The target was a bacterial DUF5615 domain-containing protein.

Target sequence: MKVLFDQGVPAPLRTFLSGHSVETAYEKGWQQLKNGELLNEAEQSNYDIFITTDQNLKYQQALANRRISIIVLSTTSWPKIRTQTSLVIAAIDRAKSNSFEEVLFNT

Starting minibinder sequence: SREEFLENMEEIIREVIKEKGLNASFPEVFKKASEGMQGAFYDDNHPGMSFEEKMEKAKELYEKVKKELQ

Nothing was measured in the laboratory, and every structure and outcome described here is a computed prediction.

## Variant 1: E15K

Introducing E15K into the binder greatly decreased its predicted affinity for the target. In the starting design, which served as the first reference, E15 on helix 1 formed a salt bridge with target R82 and both hydrogen-bonded to and packed against target W78. The variant could not be docked with confidence. Lysine probably replaced an attraction to the arginine with a repulsion.

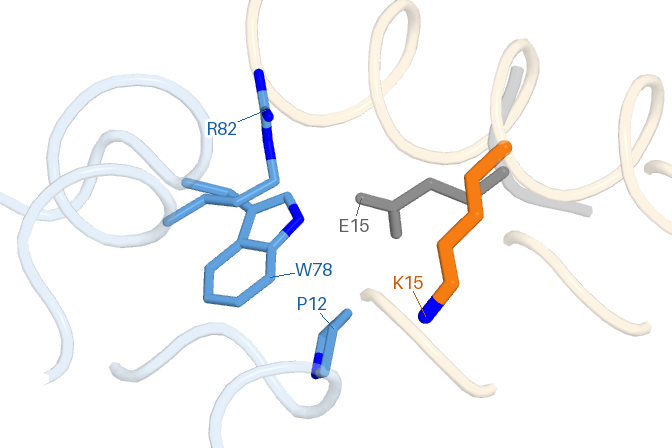
E15K beside target P12, W78 and R82, with the old side chain in gray, the new one in orange and target residues in blue. The close-ups each come from a single predicted structure, whose polar contacts are dashed; the text follows the consensus of the predictions, so the two can differ.

## Variant 2: G36N

With G36N in the binder, predicted affinity held at about the reference level. G36, on helix 2, formed a backbone-to-backbone hydrogen bond with target A11. Asparagine preserved this bond and added packing against target P12, while binder I12 lost contact with that proline, so the two changes may have offset each other. The reference was retained.

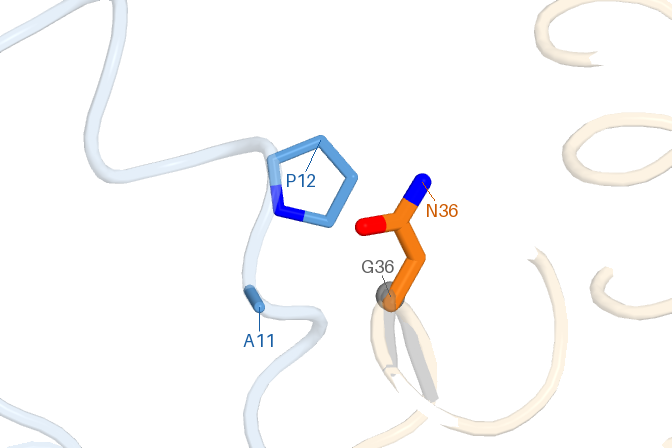
G36N beside target A11 and P12.

## Variant 3: N8M+G39L

N8M+G39L rendered the modelled binder far less adherent to the target. N8, on helix 1, had hydrogen-bonded to the backbone of target T76 and W78 and packed against S77 and W78, whereas G39, in a loop, only grazed target Y26. No reliable binding mode emerged. Methionine cannot reproduce the hydrogen bonding of an amide, but the leucine may also have contributed.

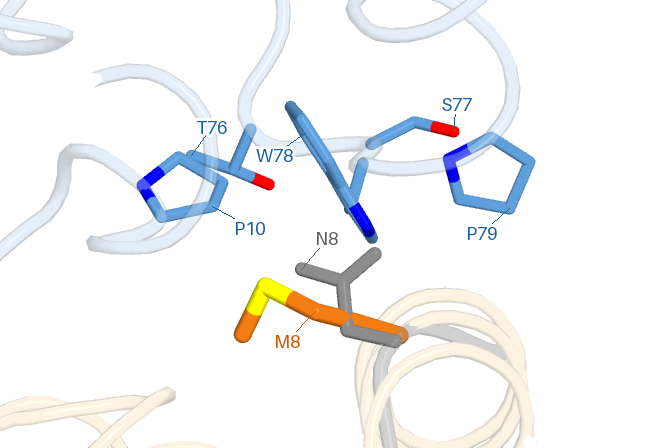
N8M, with the variant laid onto the earlier design's pose, near target T76, S77 and W78.

## Variant 4: N8L

For the N8L variant, binding was expected to be much weaker than that of the reference. Again the binder found no dependable placement, this time with position 8 changed alone. Leucine is close to asparagine in size but has no polar group to offer the backbone of target T76 and W78, suggesting that the site needed hydrogen bonds as well as shape.

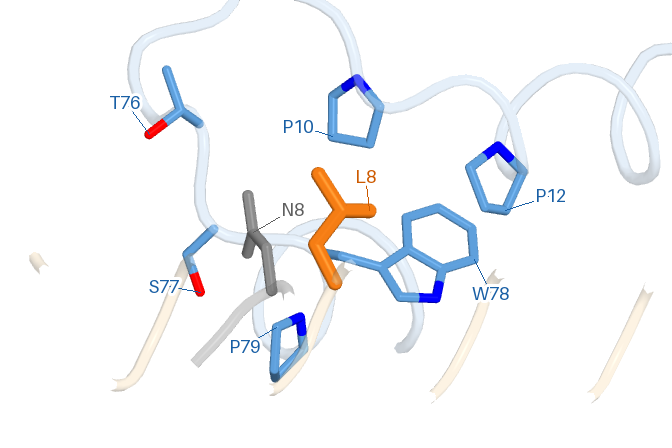
N8L near target T76, S77, W78 and P79.

## Variant 5: I12M

Carrying I12M, the modelled complex appeared more stable than the reference. Isoleucine at this helix 1 position packed against target P12 and W78, and methionine kept the same partners, so the contacts alone did not explain the gain. A flexible, unbranched side chain may have fitted the two rings more comfortably. This variant became the reference.

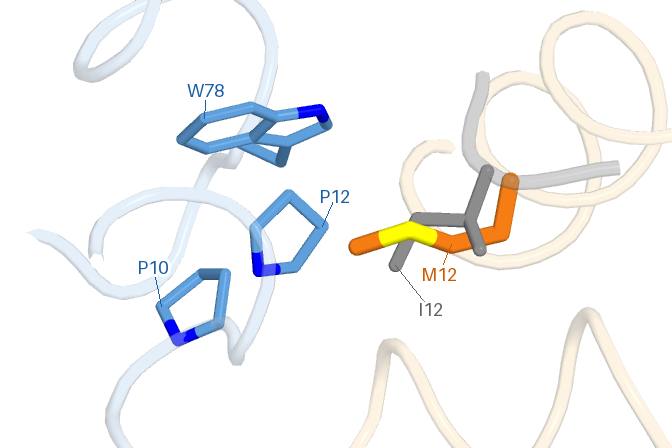
I12M beside target P10, P12 and W78.

## Variant 6: E11Q

The effect of E11Q on predicted binding was favorable. In the reference, E11 on helix 1 packed against target W78 and P79 and formed a salt bridge with R82. Glutamine gave up the salt bridge but packed against all three. Binder M12 also gained contact with target P10, and binder E15 with W78, while binder E7 lost a hydrogen bond to target S77 and packing against P79.

With E15 available to pair with R82, a second acid may have been worth less than improved packing. E11Q was carried forward alongside I12M.

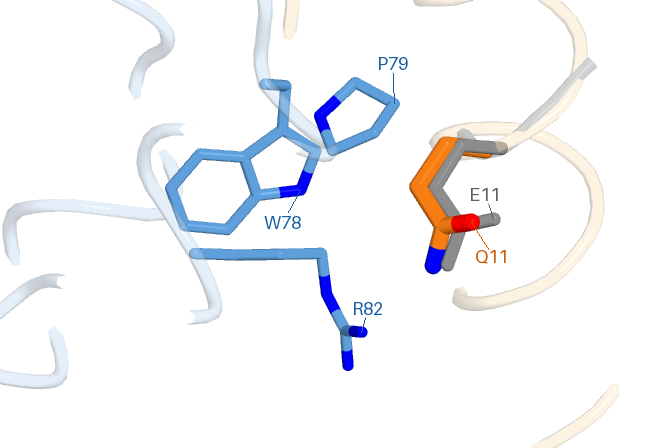
E11Q beside target W78, P79 and R82.

## Variant 7: G36N

Introducing G36N into the updated reference left its predicted affinity essentially unchanged. As before, asparagine kept the backbone hydrogen bond to target A11 and added packing against P12. Since that bond involved only main-chain atoms, it could plausibly accommodate either residue, and the added contact brought no evident benefit. The substitution was not adopted here.

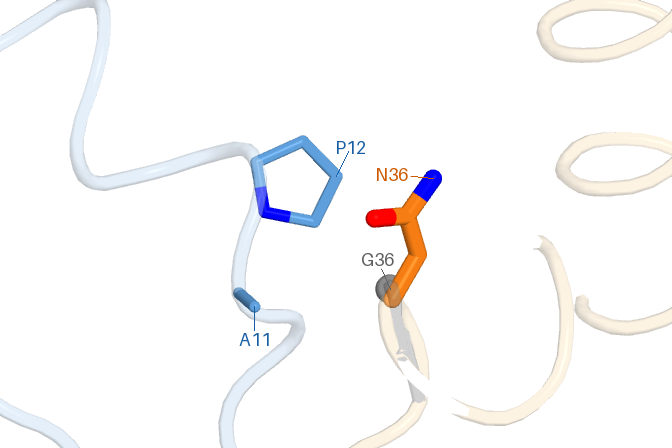
G36N next to target A11 and P12.

## Variant 8: E15M

When E15M was placed in the binder, predicted affinity fell. Methionine packed against target P12 but lost the salt bridge to R82 and both interactions with W78. Nearby, binder Q11 lost its packing against target W78 and R82, and binder M12 its contact with target P10. Together with E15K, this suggested that the carboxylate itself was valuable and helped to seat the neighboring residues.

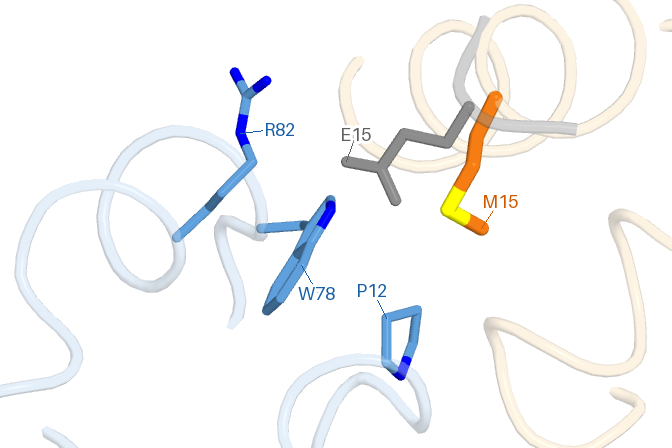
E15M beside target P12, W78 and R82.

## Variant 9: P47A

P47A made the modelled binder neither appreciably more nor less adherent to the target. Neither proline nor alanine at this loop position made a persistent contact with the target, and any added loop flexibility appeared to matter little. The reference stayed in place.

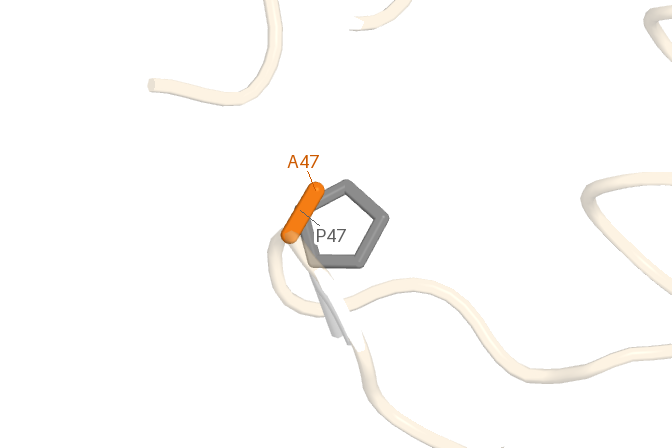
P47A, with no target residue close enough to be drawn.

## Variant 10: E4A

For the E4A variant, binding was expected to be on par with the reference. E4, near the start of helix 1, hydrogen-bonded to target T75 and T76, whereas alanine only brushed T76. These bonds therefore seemed dispensable, perhaps because water can satisfy such polar groups about as well. The reference kept its glutamate.

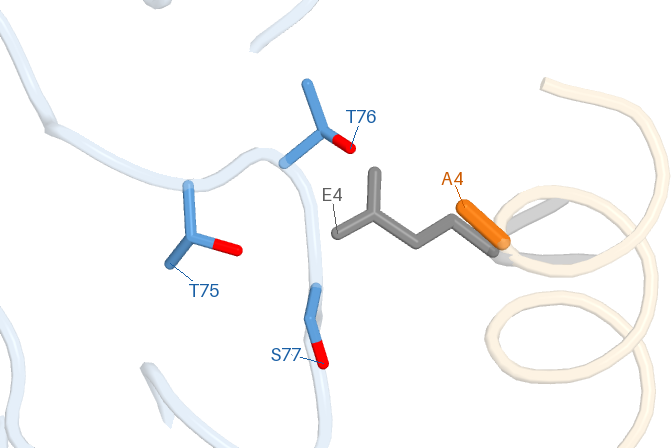
E4A beside target T75, T76 and S77.

## Variant 11: E15Y+G36W

Carrying E15Y+G36W, the modelled complex appeared far less stable than the reference. Tyrosine still packed against target W78 but lost the hydrogen bond to it and the salt bridge to R82. Tryptophan preserved the backbone bond to target A11 and added packing against P12. Binder E7 regained its hydrogen bond to target S77, but binder Q11 and M12 lost the same contacts as in E15M.

That resemblance pointed to the missing carboxylate, although a cost from the bulky tryptophan could not be excluded.

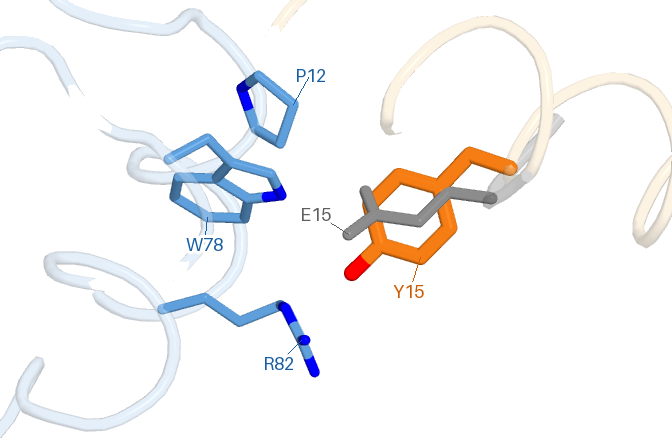
E15Y beside target P12, W78 and R82.

## Variant 12: M12F+Q38L

The predicted effect of M12F+Q38L on binding was strongly unfavorable. M12 had packed against target P10, P12 and W78. Q38, in a binder loop, had hydrogen-bonded through its side chain to the backbone of target D6, V9 and Y26, and through its own backbone to target Q7, while packing against Q7, T24 and Y26.

The variant yielded no trustworthy arrangement of the complex. Leucine could not supply those side-chain bonds, and a rigid phenyl ring may have crowded position 12, but the two effects could not be separated.

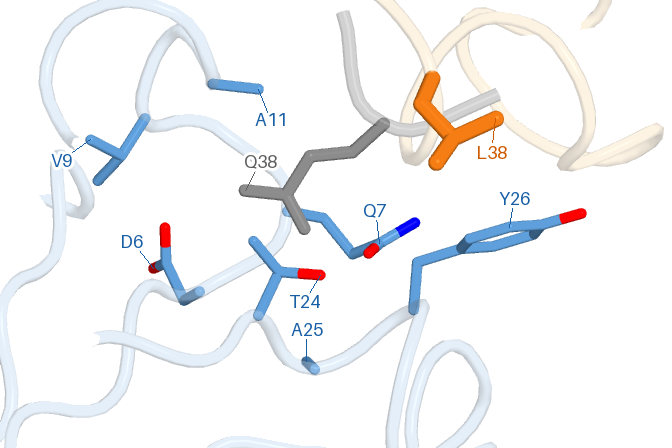
Q38L near target D6, Q7, V9, T24 and Y26.

## Variant 13: G36N+F41L

Introducing G36N+F41L into the binder increased its predicted affinity. N36 again kept the backbone bond to target A11 and packed against P12, while neither phenylalanine nor leucine at loop position 41 touched the target consistently.

G36N alone had been neutral in this same background, so the gain appeared to require F41L, either by itself or in combination. The contacts did not explain why, though an effect on the conformation of the loop near binder Q38 was conceivable. Both substitutions entered the reference.

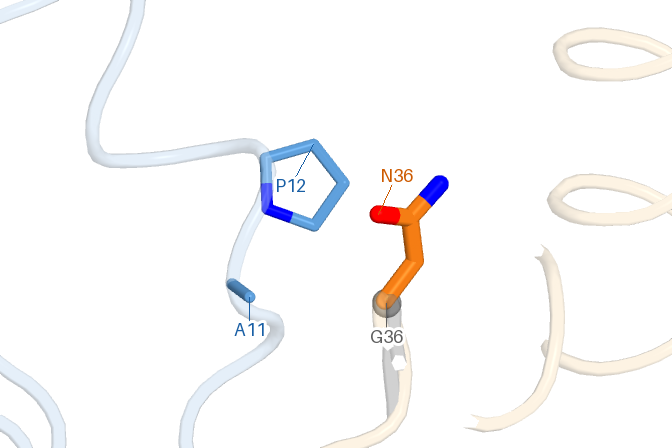
G36N alongside target A11 and P12.

## Variant 14: N8E+Q38G

With N8E+Q38G in the binder, predicted affinity dropped sharply, and the interface could not be modelled with confidence. Glycine removed the side chain that had bonded to the backbone of target D6, V9 and Y26. Glutamate, unlike asparagine, has no side-chain hydrogen to donate, which may have made it a poor partner for the backbone of target T76 and W78. Either change could have been responsible.

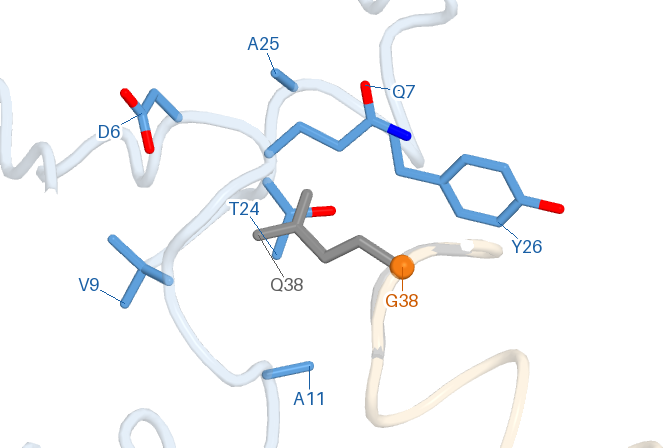
Q38G, with the variant laid onto the earlier design's pose, near target D6, Q7, V9 and Y26.

## Variant 15: Q38I

Q38I rendered the modelled binder much less adherent to the target. This variant isolated position 38, and that one change was enough to leave the binding mode unresolved. The glutamine amide can both donate and accept hydrogen bonds, which probably suited the backbone groups of target D6, V9 and Y26. Isoleucine, like leucine and glycine, offers no such side-chain chemistry.

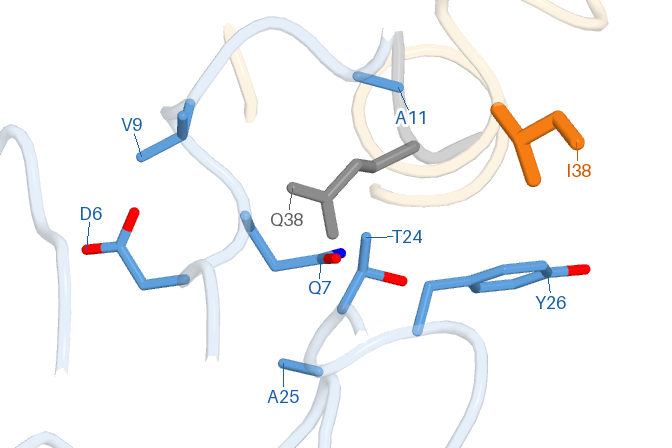
Q38I near target D6, Q7, V9, T24 and Y26.

## Variant 16: E4L+G39M

For the E4L+G39M variant, binding was expected to be far weaker than that of the reference. Leucine traded the hydrogen bonds to target T75 and T76 for packing against S77, and methionine packed against target Y26, which glycine had scarcely reached.

The tolerance of E4A made the lost bonds an unlikely sole cause. The loop next to binder Q38 may have needed the small size or backbone freedom of glycine, but position 39 was never changed alone, and the leucine may have carried its own cost.

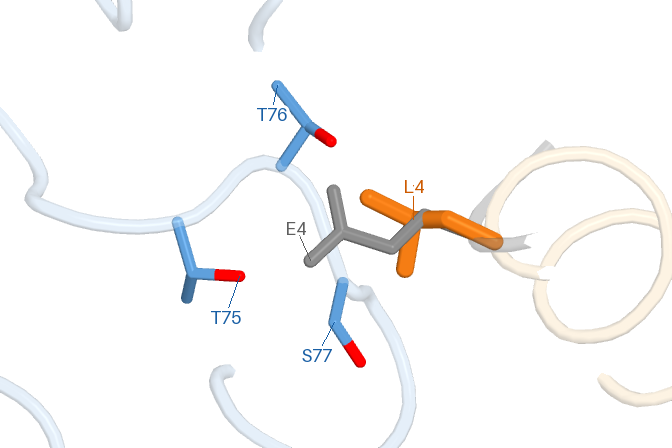
E4L beside target T75, T76 and S77.

## Variant 17: N8K+Q38G

Carrying N8K+Q38G, the modelled complex appeared much less stable than the reference, and no convincing placement was obtained. Both amides that had bonded to the target backbone were gone. Lysine can donate hydrogen bonds, but its length and charge may have suited the site at target T76 and W78 poorly. Its share of the loss could not be distinguished from that of the glycine.

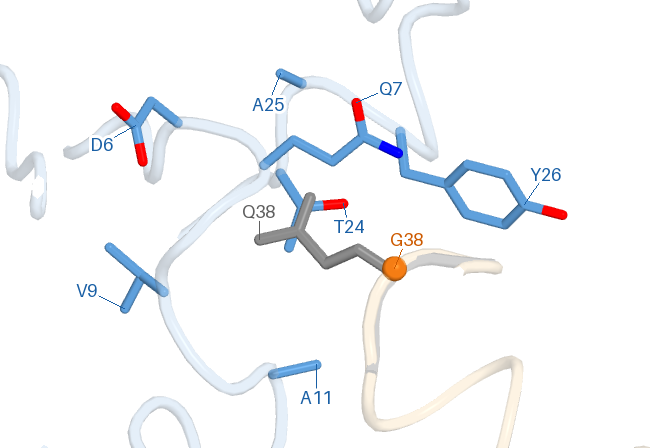
Q38G, with the variant laid onto the earlier design's pose, beside target D6, Q7, V9 and Y26.

## Variant 18: E7R

The effect of E7R on predicted binding was unfavorable. Binder E7, on helix 1, lay only in glancing contact with target S77 and P79. Arginine merely skimmed P79, and binder E4 gained packing against target T76. These small shifts did not account for the decline, although added positive charge on the helix facing target R82 may have played a part. The reference was retained.

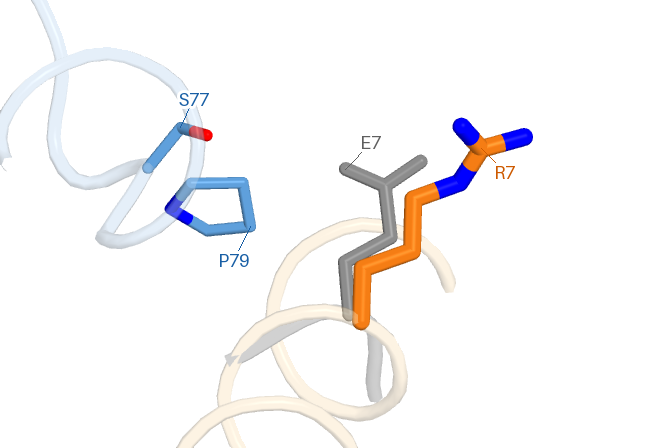
E7R beside target S77 and P79.

## The final design

The best design was variant 13, which carried E11Q+I12M+G36N+F41L. Its interface was modelled with confidence, and it was predicted to bind far better than the starting design.

Final sequence: SREEFLENMEQMIREVIKEKGLNASFPEVFKKASENMQGALYDDNHPGMSFEEKMEKAKELYEKVKKELQ

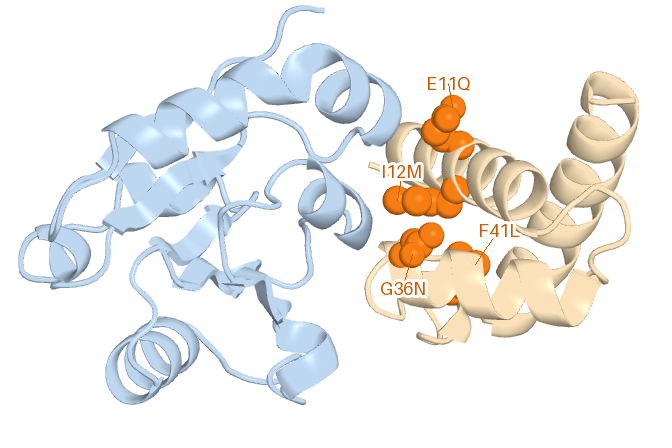
The whole final complex, with the target in pale blue, the binder in pale orange and the side chains that differ from the start as orange spheres.

## What the target wants from a binder

The predictions favored two amides directed at the target's backbone: binder N8 at target T76 and W78, and binder Q38 at target D6, V9 and Y26. Around target W78, they favored an acid at binder position 15 to pair with R82, a neutral glutamine at position 11, and a flexible, hydrophobic methionine at position 12 that also reached target P10 and P12. Binder position 36 supplied a backbone bond to target A11 with either glycine or asparagine, and the asparagine was favorable only when accompanied by leucine at position 41. Binder positions 4 and 47 tolerated alanine.

The changes to avoid, by these predictions, were hydrophobic replacements for binder N8, E15 or Q38 and positive charge at positions 7 or 15. Large side chains at position 39 were also suspect, although they were examined only alongside other substitutions. On this surface, added nonpolar bulk was never predicted to make up for losing the polar interactions at positions 8, 15 and 38.